Designing a minibinder against very short patch repair endonuclease

The site on this Pseudomonadota enzyme posed a problem of mixed chemistry. A helical face bearing valines and alanines lay among charged and polar groups, so a binder had to cover nonpolar surface without burying polar atoms unpartnered. The starting binder was a helical protein of 67 residues. All structures and binding outcomes here were predicted by computer rather than measured.

Target sequence: MSDPLAGERRSALMRSVRRSDTTPEIVVRRLLHALGVRFRLHRKDLPGTPDIVLPGRRTVIFVHGCFWHRHEGCSKATFPKTRRDFWSEKFVANVARDVAKTAALEGDGWKVRIVWECETRDRYTLALRLADELGIAEPDVRQRFGERPESFRKTAP

Starting binder: MALARLLRRARRMGREARESGDPDARRLIEAFRKAFARARRLISDPKSRRLLRRTIEFFEEMRRRLQ

Folding the sequences together gives this model.
């Protein structure tokens, strides 16, 4: 995926790839790009294969589906009424895996950030939060986003 | 910091299962205890190991109260 036309083809591919699990991740990538943040995807040499890696800030970002990763207080993190032993086991395994990945990354000196799928609905608020967490000055954020809220819902950065 | 939040989340899941009278609460609590004990054996960072130990103890105490 490193050809010179990758920008346009990558944007189209990202919009067409797997529905719910990749859409929140694409939102985060677009916000980072618009914030001027360099990032890498899928570093296999890091524990847990984080969704997004910010090497210059020694930070990784996981973009979590609220149901599978058990986002507290979120309407999307329902608990199925049937086969509760099956679902309990799946949820425990996912949470335990998240714990192991995070412990390994933080033990190696990485900052670990979580973005929940439900948080990607308000892109402007998420951009301000990401900027704050990454040490980007608020005036720069407002310059980049304060006048273009609708354009971020539909297109790549 | 992210680890501490994840472990608080897990502890809350255990408490909510116990408090709701969920018939699977004992199994969920034991599954967390076992999974975090395994994770701790694979982690060398002292801070992370301490957080995991405290969380394992929490689930052990919760299991005892269910009996």
């Amino acid at each position: 995926m490193s050809d010179p036309l990758a920008g346009e083809r990558r944007s189209a591919l990202m919009r067409s790839v797997r529905r719910s699990d990749t859409t929140p991740e694409i939102v985060v990538r677009r916000l980072l790009h618009a914030l001027g943040v360099r990032f890498r995807l899928h570093r296999k040499d890091l524990p847990g294969t984080p969704d997004i890696v910010l090497p210059g800030r020694r930070t990784v970002i996981f973009v979590h589906g609220c149901f599978w990763h058990r986002h507290e207080g979120c309407s999307k993190a329902t608990f199925p009424k049937t086969r509760r032993d099956f679902w309990s086991e799946k949820f425990v395994a996912n949470v335990a895996r998240d714990v192991a990945k995070t412990a390994a990354l933080e033990g190696d000196g990485w900052k670990v950030r979580i973005v929940w799928e439900c948080e990607t609905r308000d892109r402007y608020t998420l951009a301000l939060r990401l900027a704050d967490e990454l040490g980007i000055a608020e005036p720069d954020v407002r310059q980049r986003f304060g006048e273009r809220p609708e354009s971020f819902r539909k297109t790549a950065p | 910091m992210a680890l501490a939040r994840l472990l608080r989340r897990a502890r809350r899941m255990g408490r909510e299962a116990r408090e709701s009278g969920d018939p699977d609460a004992r199994r969920l609590i034991e599954a967390f205890r076992k999974a975090f004990a395994r994770a701790r054996r694979l982690i060398s960072d002292p801070k992370s190991r301490r957080l995991l130990r405290r969380t394992i103890e929490f689930f052990e105490e919760m299991r005892r109260r269910l009996q």

Each mutant was made from the current lead, initially the starting binder, and compared with it. All replacements were in the binder.

1. Ile29 to Val shortened a second-helix residue that had no steady contact with the target. The modelled interface deteriorated, and no reliable binding pose emerged. Contacts did not explain this, although the missing methyl group may have supported the binder's own fold.

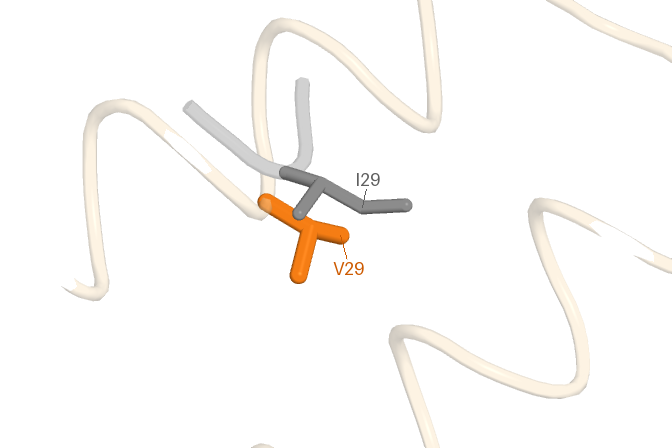
Ile29 to Val, overlaid on the earlier pose with no target residue close enough to draw; close-ups show old side chains in gray, new ones in orange and target residues in blue. These views use one predicted model apiece and draw its polar contacts as dashes; a bond that most other predictions lack is treated as absent in the text.

2. Ala39, also in the second helix, only grazed the target's Ala100 and was changed to Ile. This mutant had a poorer modelled interface and could not be placed with confidence. A branched side chain may have been awkward in these surroundings, but the cause was uncertain.

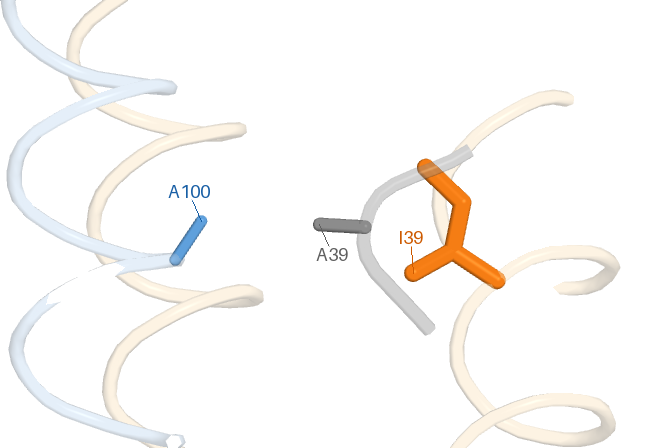
Ala39 to Ile, overlaid on the earlier pose, beside the target's Ala100.

3. Met13 to Gln put an amide in the first helix, where methionine had rested against the target's Arg70. The modelled interface held about steady. Gln13 merely brushed the target's Arg70 and Val95, suggesting that the methionine contact had contributed little. Met13 was retained.

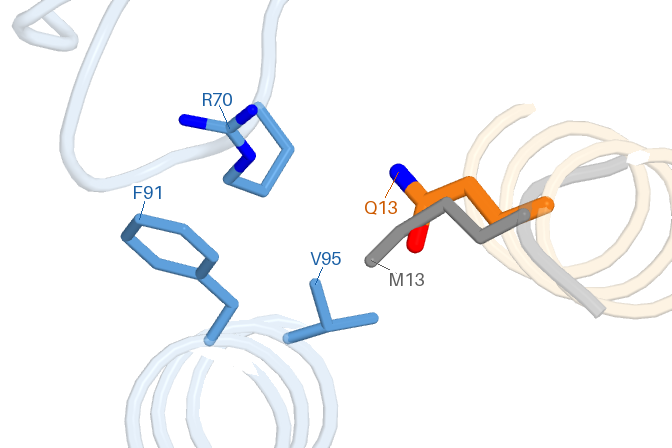
Met13 to Gln, with the target's Arg70, Phe91 and Val95.

4. Arg9, in the first helix, lay against the target's Arg70 and hydrogen-bonded to its backbone. With Arg9 to Gln, the modelled interface improved greatly, and the mutant became the current lead. Gln9 bonded to the backbone of both His69 and Arg70 in that target loop. Elsewhere, the binder's Leu6, Met13 and Ile43 gained contacts with the target's Ile114, Val95 and Ala104, respectively. The neutral amide probably satisfied the loop without bringing a second positive charge beside Arg70.

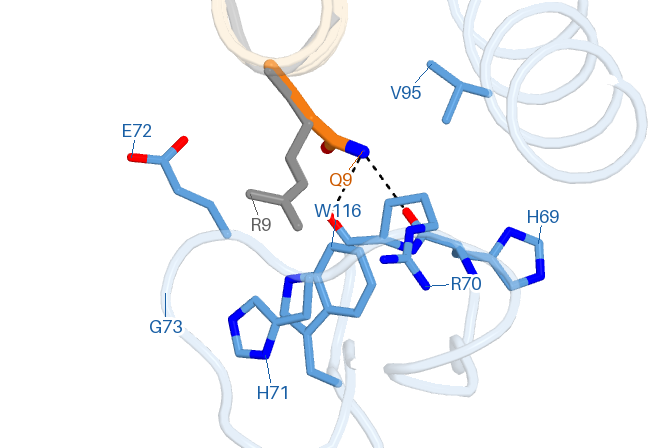
Arg9 to Gln, with target residues including His69, Arg70 and Glu72.

5. Ile43 to Arg altered a loop residue that covered the target's Ala103 and Ala104. A severe deterioration of the modelled interface followed, leaving no dependable pose. Two alanines offer a compact nonpolar patch, which presumably suited isoleucine much better than a long, charged side chain.

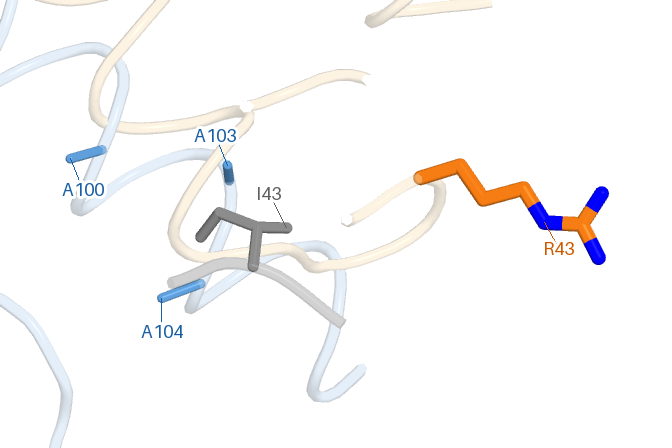
Ile43 to Arg, overlaid on the earlier pose, with the target's Ala100, Ala103 and Ala104.

6. Ala2, at the start of the first helix, touched the target's Val112 and made a backbone hydrogen bond to its Glu106. Ala2 to Pro caused the modelled interface to deteriorate sharply. Pro2 scarcely reached the target's Thr102 and Glu106, and the binder's backbone bonds to Glu106 from both positions 2 and 3 disappeared. Proline has no amide hydrogen to donate, so it probably disrupted the pairing of the helix end with the glutamate.

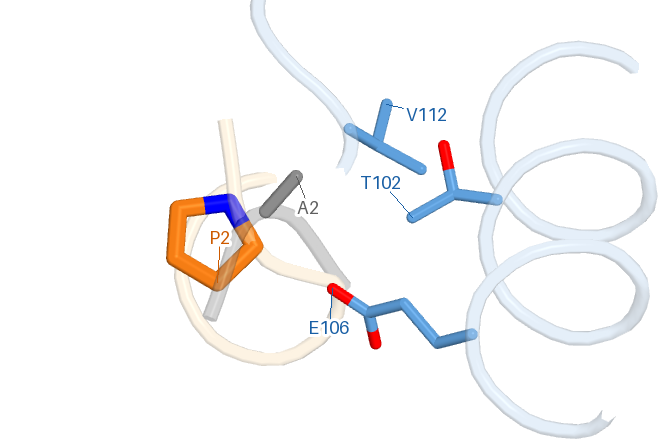
Ala2 to Pro, with the target's Thr102, Glu106 and Val112.

7. Leu6 to Phe enlarged a first-helix residue seated against the target's Asp98, Val99, Thr102 and Ile114. The modelled interface deteriorated markedly. The ring reached the target's His64 but left Val99, while the binder's Met13, Leu28 and Ile43 each lost a contact. Its rigid bulk may have shifted the binder across the site.

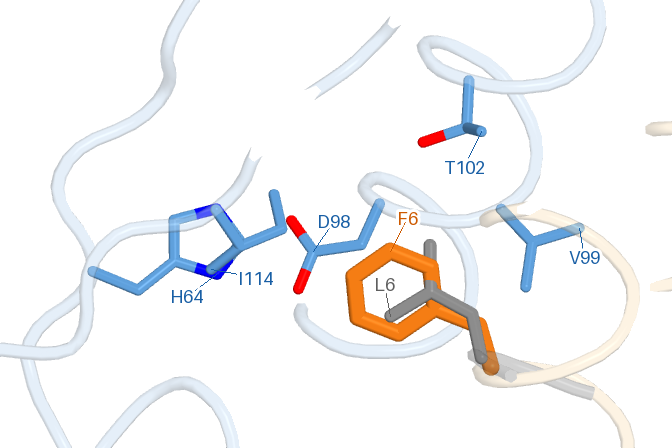
Leu6 to Phe, with the target's His64, Asp98, Val99, Thr102 and Ile114.

8. Leu6 to Gln placed an amide against the same four target residues. Here the modelled interface improved, and Gln6 passed into the current lead. It gave up the target's Ile114 but still lay against Asp98, Val99 and Thr102, and added a hydrogen bond to Thr102. A slim polar side chain apparently matched this partly polar spot well enough to outweigh contacts lost by the binder's Leu28 and Ile43.

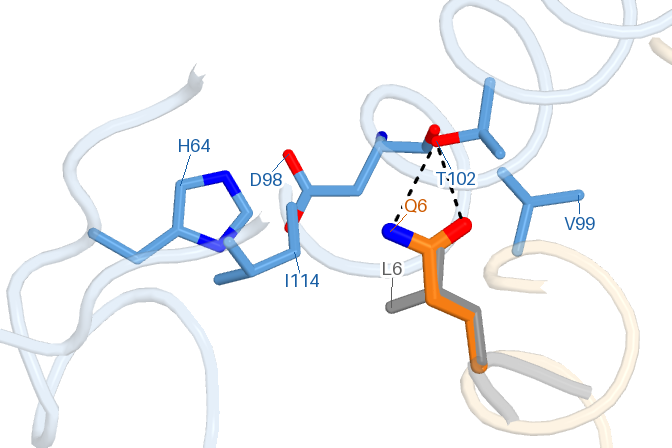
Leu6 to Gln, with target residues including Asp98, Val99 and Thr102.

9. This mutant combined Met13 to Trp, Leu28 to Trp, Ala31 to Met and Ala39 to Ile. The old residues had touched the target's Arg70, Ser88, Val92 and, faintly, Ala100, respectively. Together the replacements made the modelled interface deteriorate. Trp28 stayed on the target's Ser88, while Trp13 added its Phe91 and Val92, Met31 its Glu89, and Ile39 its Val99 and a firmer contact with Ala100. However, the binder's Gln9 lost both hydrogen bonds to the target loop, and Leu3 left the target's Val99. Extra bulk may have displaced more useful interactions, though no single replacement could be blamed.

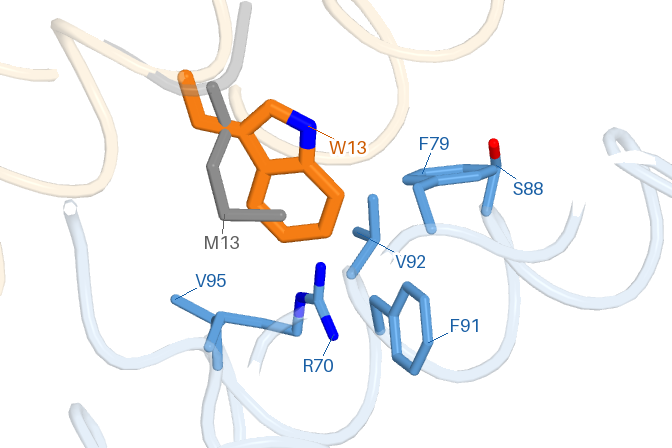
Met13 to Trp, with target residues including Arg70, Phe91 and Val92.

10. Leu7, in the first helix, rested on the target's Val99. On changing Leu7 to Asp, the modelled interface deteriorated badly. Asp7 made no lasting contact with the target, probably because a short, strongly hydrated carboxylate is a poor cover for valine.

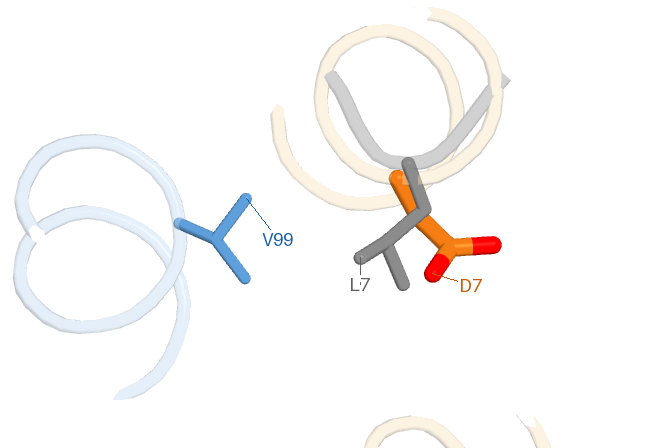
Leu7 to Asp, with the target's Val99.

11. Asp24 to Ser removed a negative charge from a loop lying against the target's Asp85. The modelled interface was essentially unchanged. Ser24 kept that contact and hydrogen-bonded to the target's Ser88, but a bond at this edge may have been worth little more than one to water. The replacement was not kept.

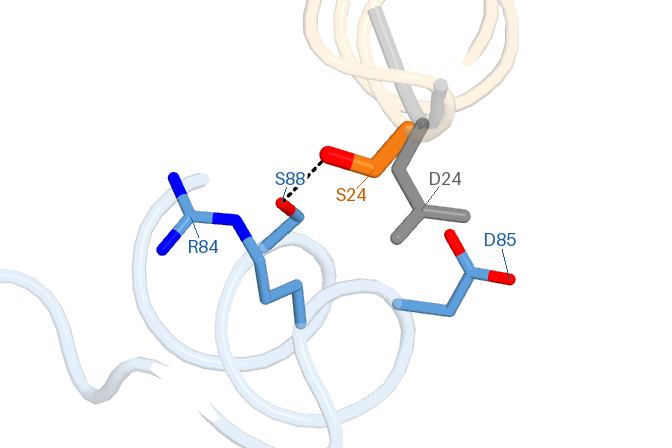
Asp24 to Ser, with the target's Arg84, Asp85 and Ser88.

12. Asp45 to Lys reversed the charge of a loop residue touching the target's Gly107. The result was a large deterioration in the modelled interface. Lys45 still touched Gly107, and the binder's Ile43 even regained the target's Ala104, so contacts offered no explanation. Another positive charge may have been unfavorable in this arginine-rich binder.

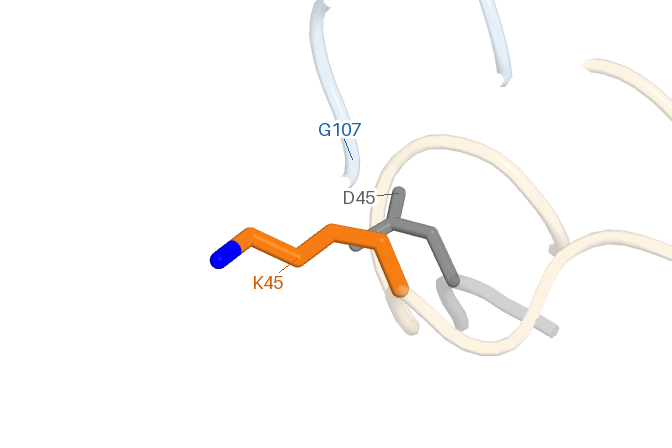
Asp45 to Lys, with the target's Gly107.

13. Asp24 to Glu lengthened the side chain next to the target's Asp85 while preserving its charge. The modelled interface neither improved nor deteriorated appreciably, and the current lead stood. Glu24 touched the target's Arg84 as well as Asp85, and the binder's Leu28 and Ile43 recovered contacts. As with serine, the position seemed tolerant.

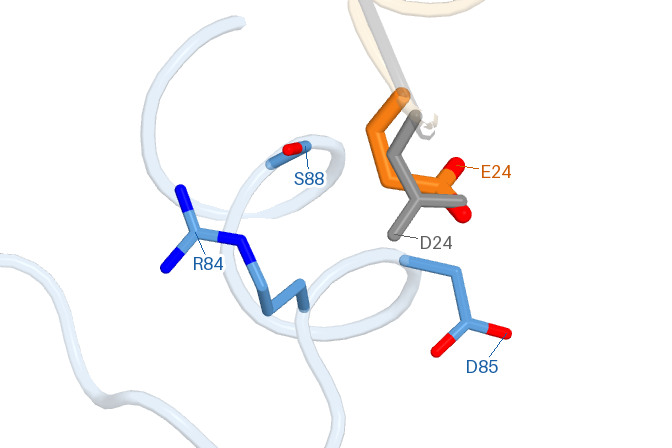
Asp24 to Glu, with the target's Arg84, Asp85 and Ser88.

14. Ala2 to Met, Asp24 to Gly, Asp45 to Ser and Ser48 to Val were made together. On the target, Ala2 had engaged Glu106 and Val112, the aspartates had touched Asp85 and Gly107, respectively, and Ser48, in the third helix, had skimmed Ala103. The modelled interface improved, and all four entered the current lead. Met2 kept the backbone bond to the target's Glu106 and spread over its Thr102, Val112, Arg113 and Ile114. Val48 settled on the target's Ala103, Ser45 remained at Gly107, and Gly24 hardly touched Asp85. Broader nonpolar coverage may have offset the loss of Gln9's bond to the target's His69 and the approach of the binder's Asp22 to the like-charged Asp85. The individual contributions were not separated.

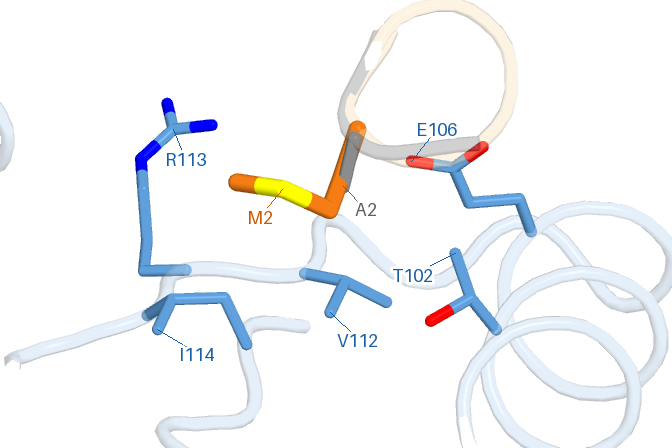
Ala2 to Met, with the target's Thr102, Glu106, Val112, Arg113 and Ile114.

15. Leu3 to Asn changed a first-helix residue that lay on the target's Ala103 and bonded through its backbone to Glu106. The modelled interface deteriorated steeply, and no credible pose was found. The shorter, polar side chain presumably could not supply leucine's nonpolar fit.

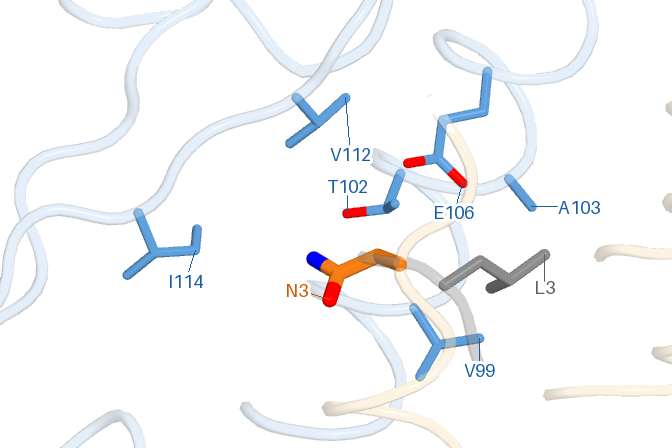
Leu3 to Asn, overlaid on the earlier pose, with target residues including Ala103 and Glu106.

16. Leu3 to Phe set an aromatic residue at the same contact with the target's Ala103 and Glu106. Again the modelled interface deteriorated greatly. Phe3 kept both interactions and added the target's Thr102, but distant contacts rearranged: the binder's Gln9 regained its bond to the target's His69, while Met13 left the target's Phe91 and Phe32 left its Ala96. These changes gave no clear explanation, but the two replacements together suggested that leucine's shape mattered as well as its hydrophobicity.

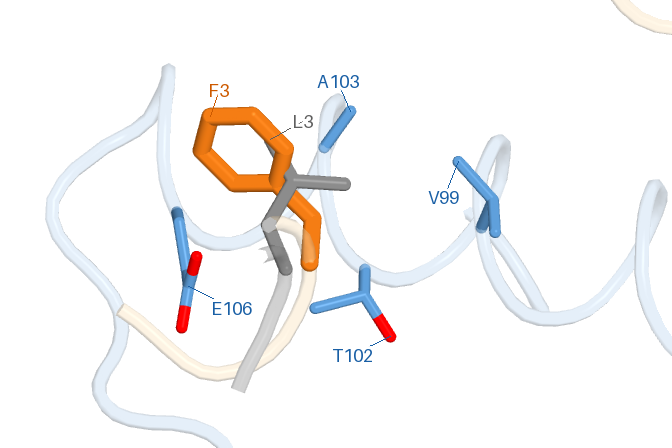
Leu3 to Phe, with the target's Val99, Thr102, Ala103 and Glu106.

The best design was mutant 14, carrying Met2, Gln6, Gln9, Gly24, Ser45 and Val48. Its interface was confidently predicted and, in the model, far better than that of the starting binder.

Final binder: MMLARQLRQARRMGREARESGDPGARRLIEAFRKAFARARRLISSPKVRRLLRRTIEFFEEMRRRLQ

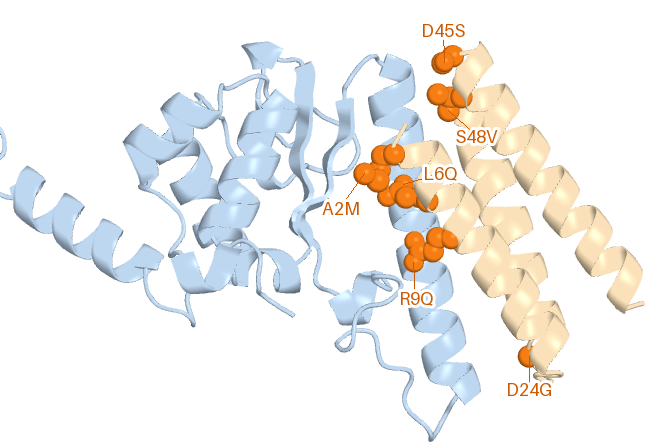
The final complex, with the target in pale blue, the binder in pale orange and side chains that differ from the start as orange spheres.

The predictions favored aliphatic side chains over the target's nonpolar helical face: binder Leu3 and Ile43 at Ala103, and Leu7 at Val99. The binder's Phe32 and Phe36 covered the target's Val92 to Val99 stretch, although neither was varied. At the polar borders the predictions favored glutamine, with binder Gln6 bonding to the target's Thr102 and Gln9 to its Arg70 backbone. They also favored a first helix whose opening backbone could bond to the target's Glu106. Binder Met2 and Val48 extended the coverage but were supported only as part of a group, and position 24 tolerated several side chains. In the binder, the predictions argued against proline at 2, phenylalanine at 3 or 6, asparagine at 3, charge at 7 or 43, and lysine at 45, and more mildly against valine at 29 or isoleucine at 39.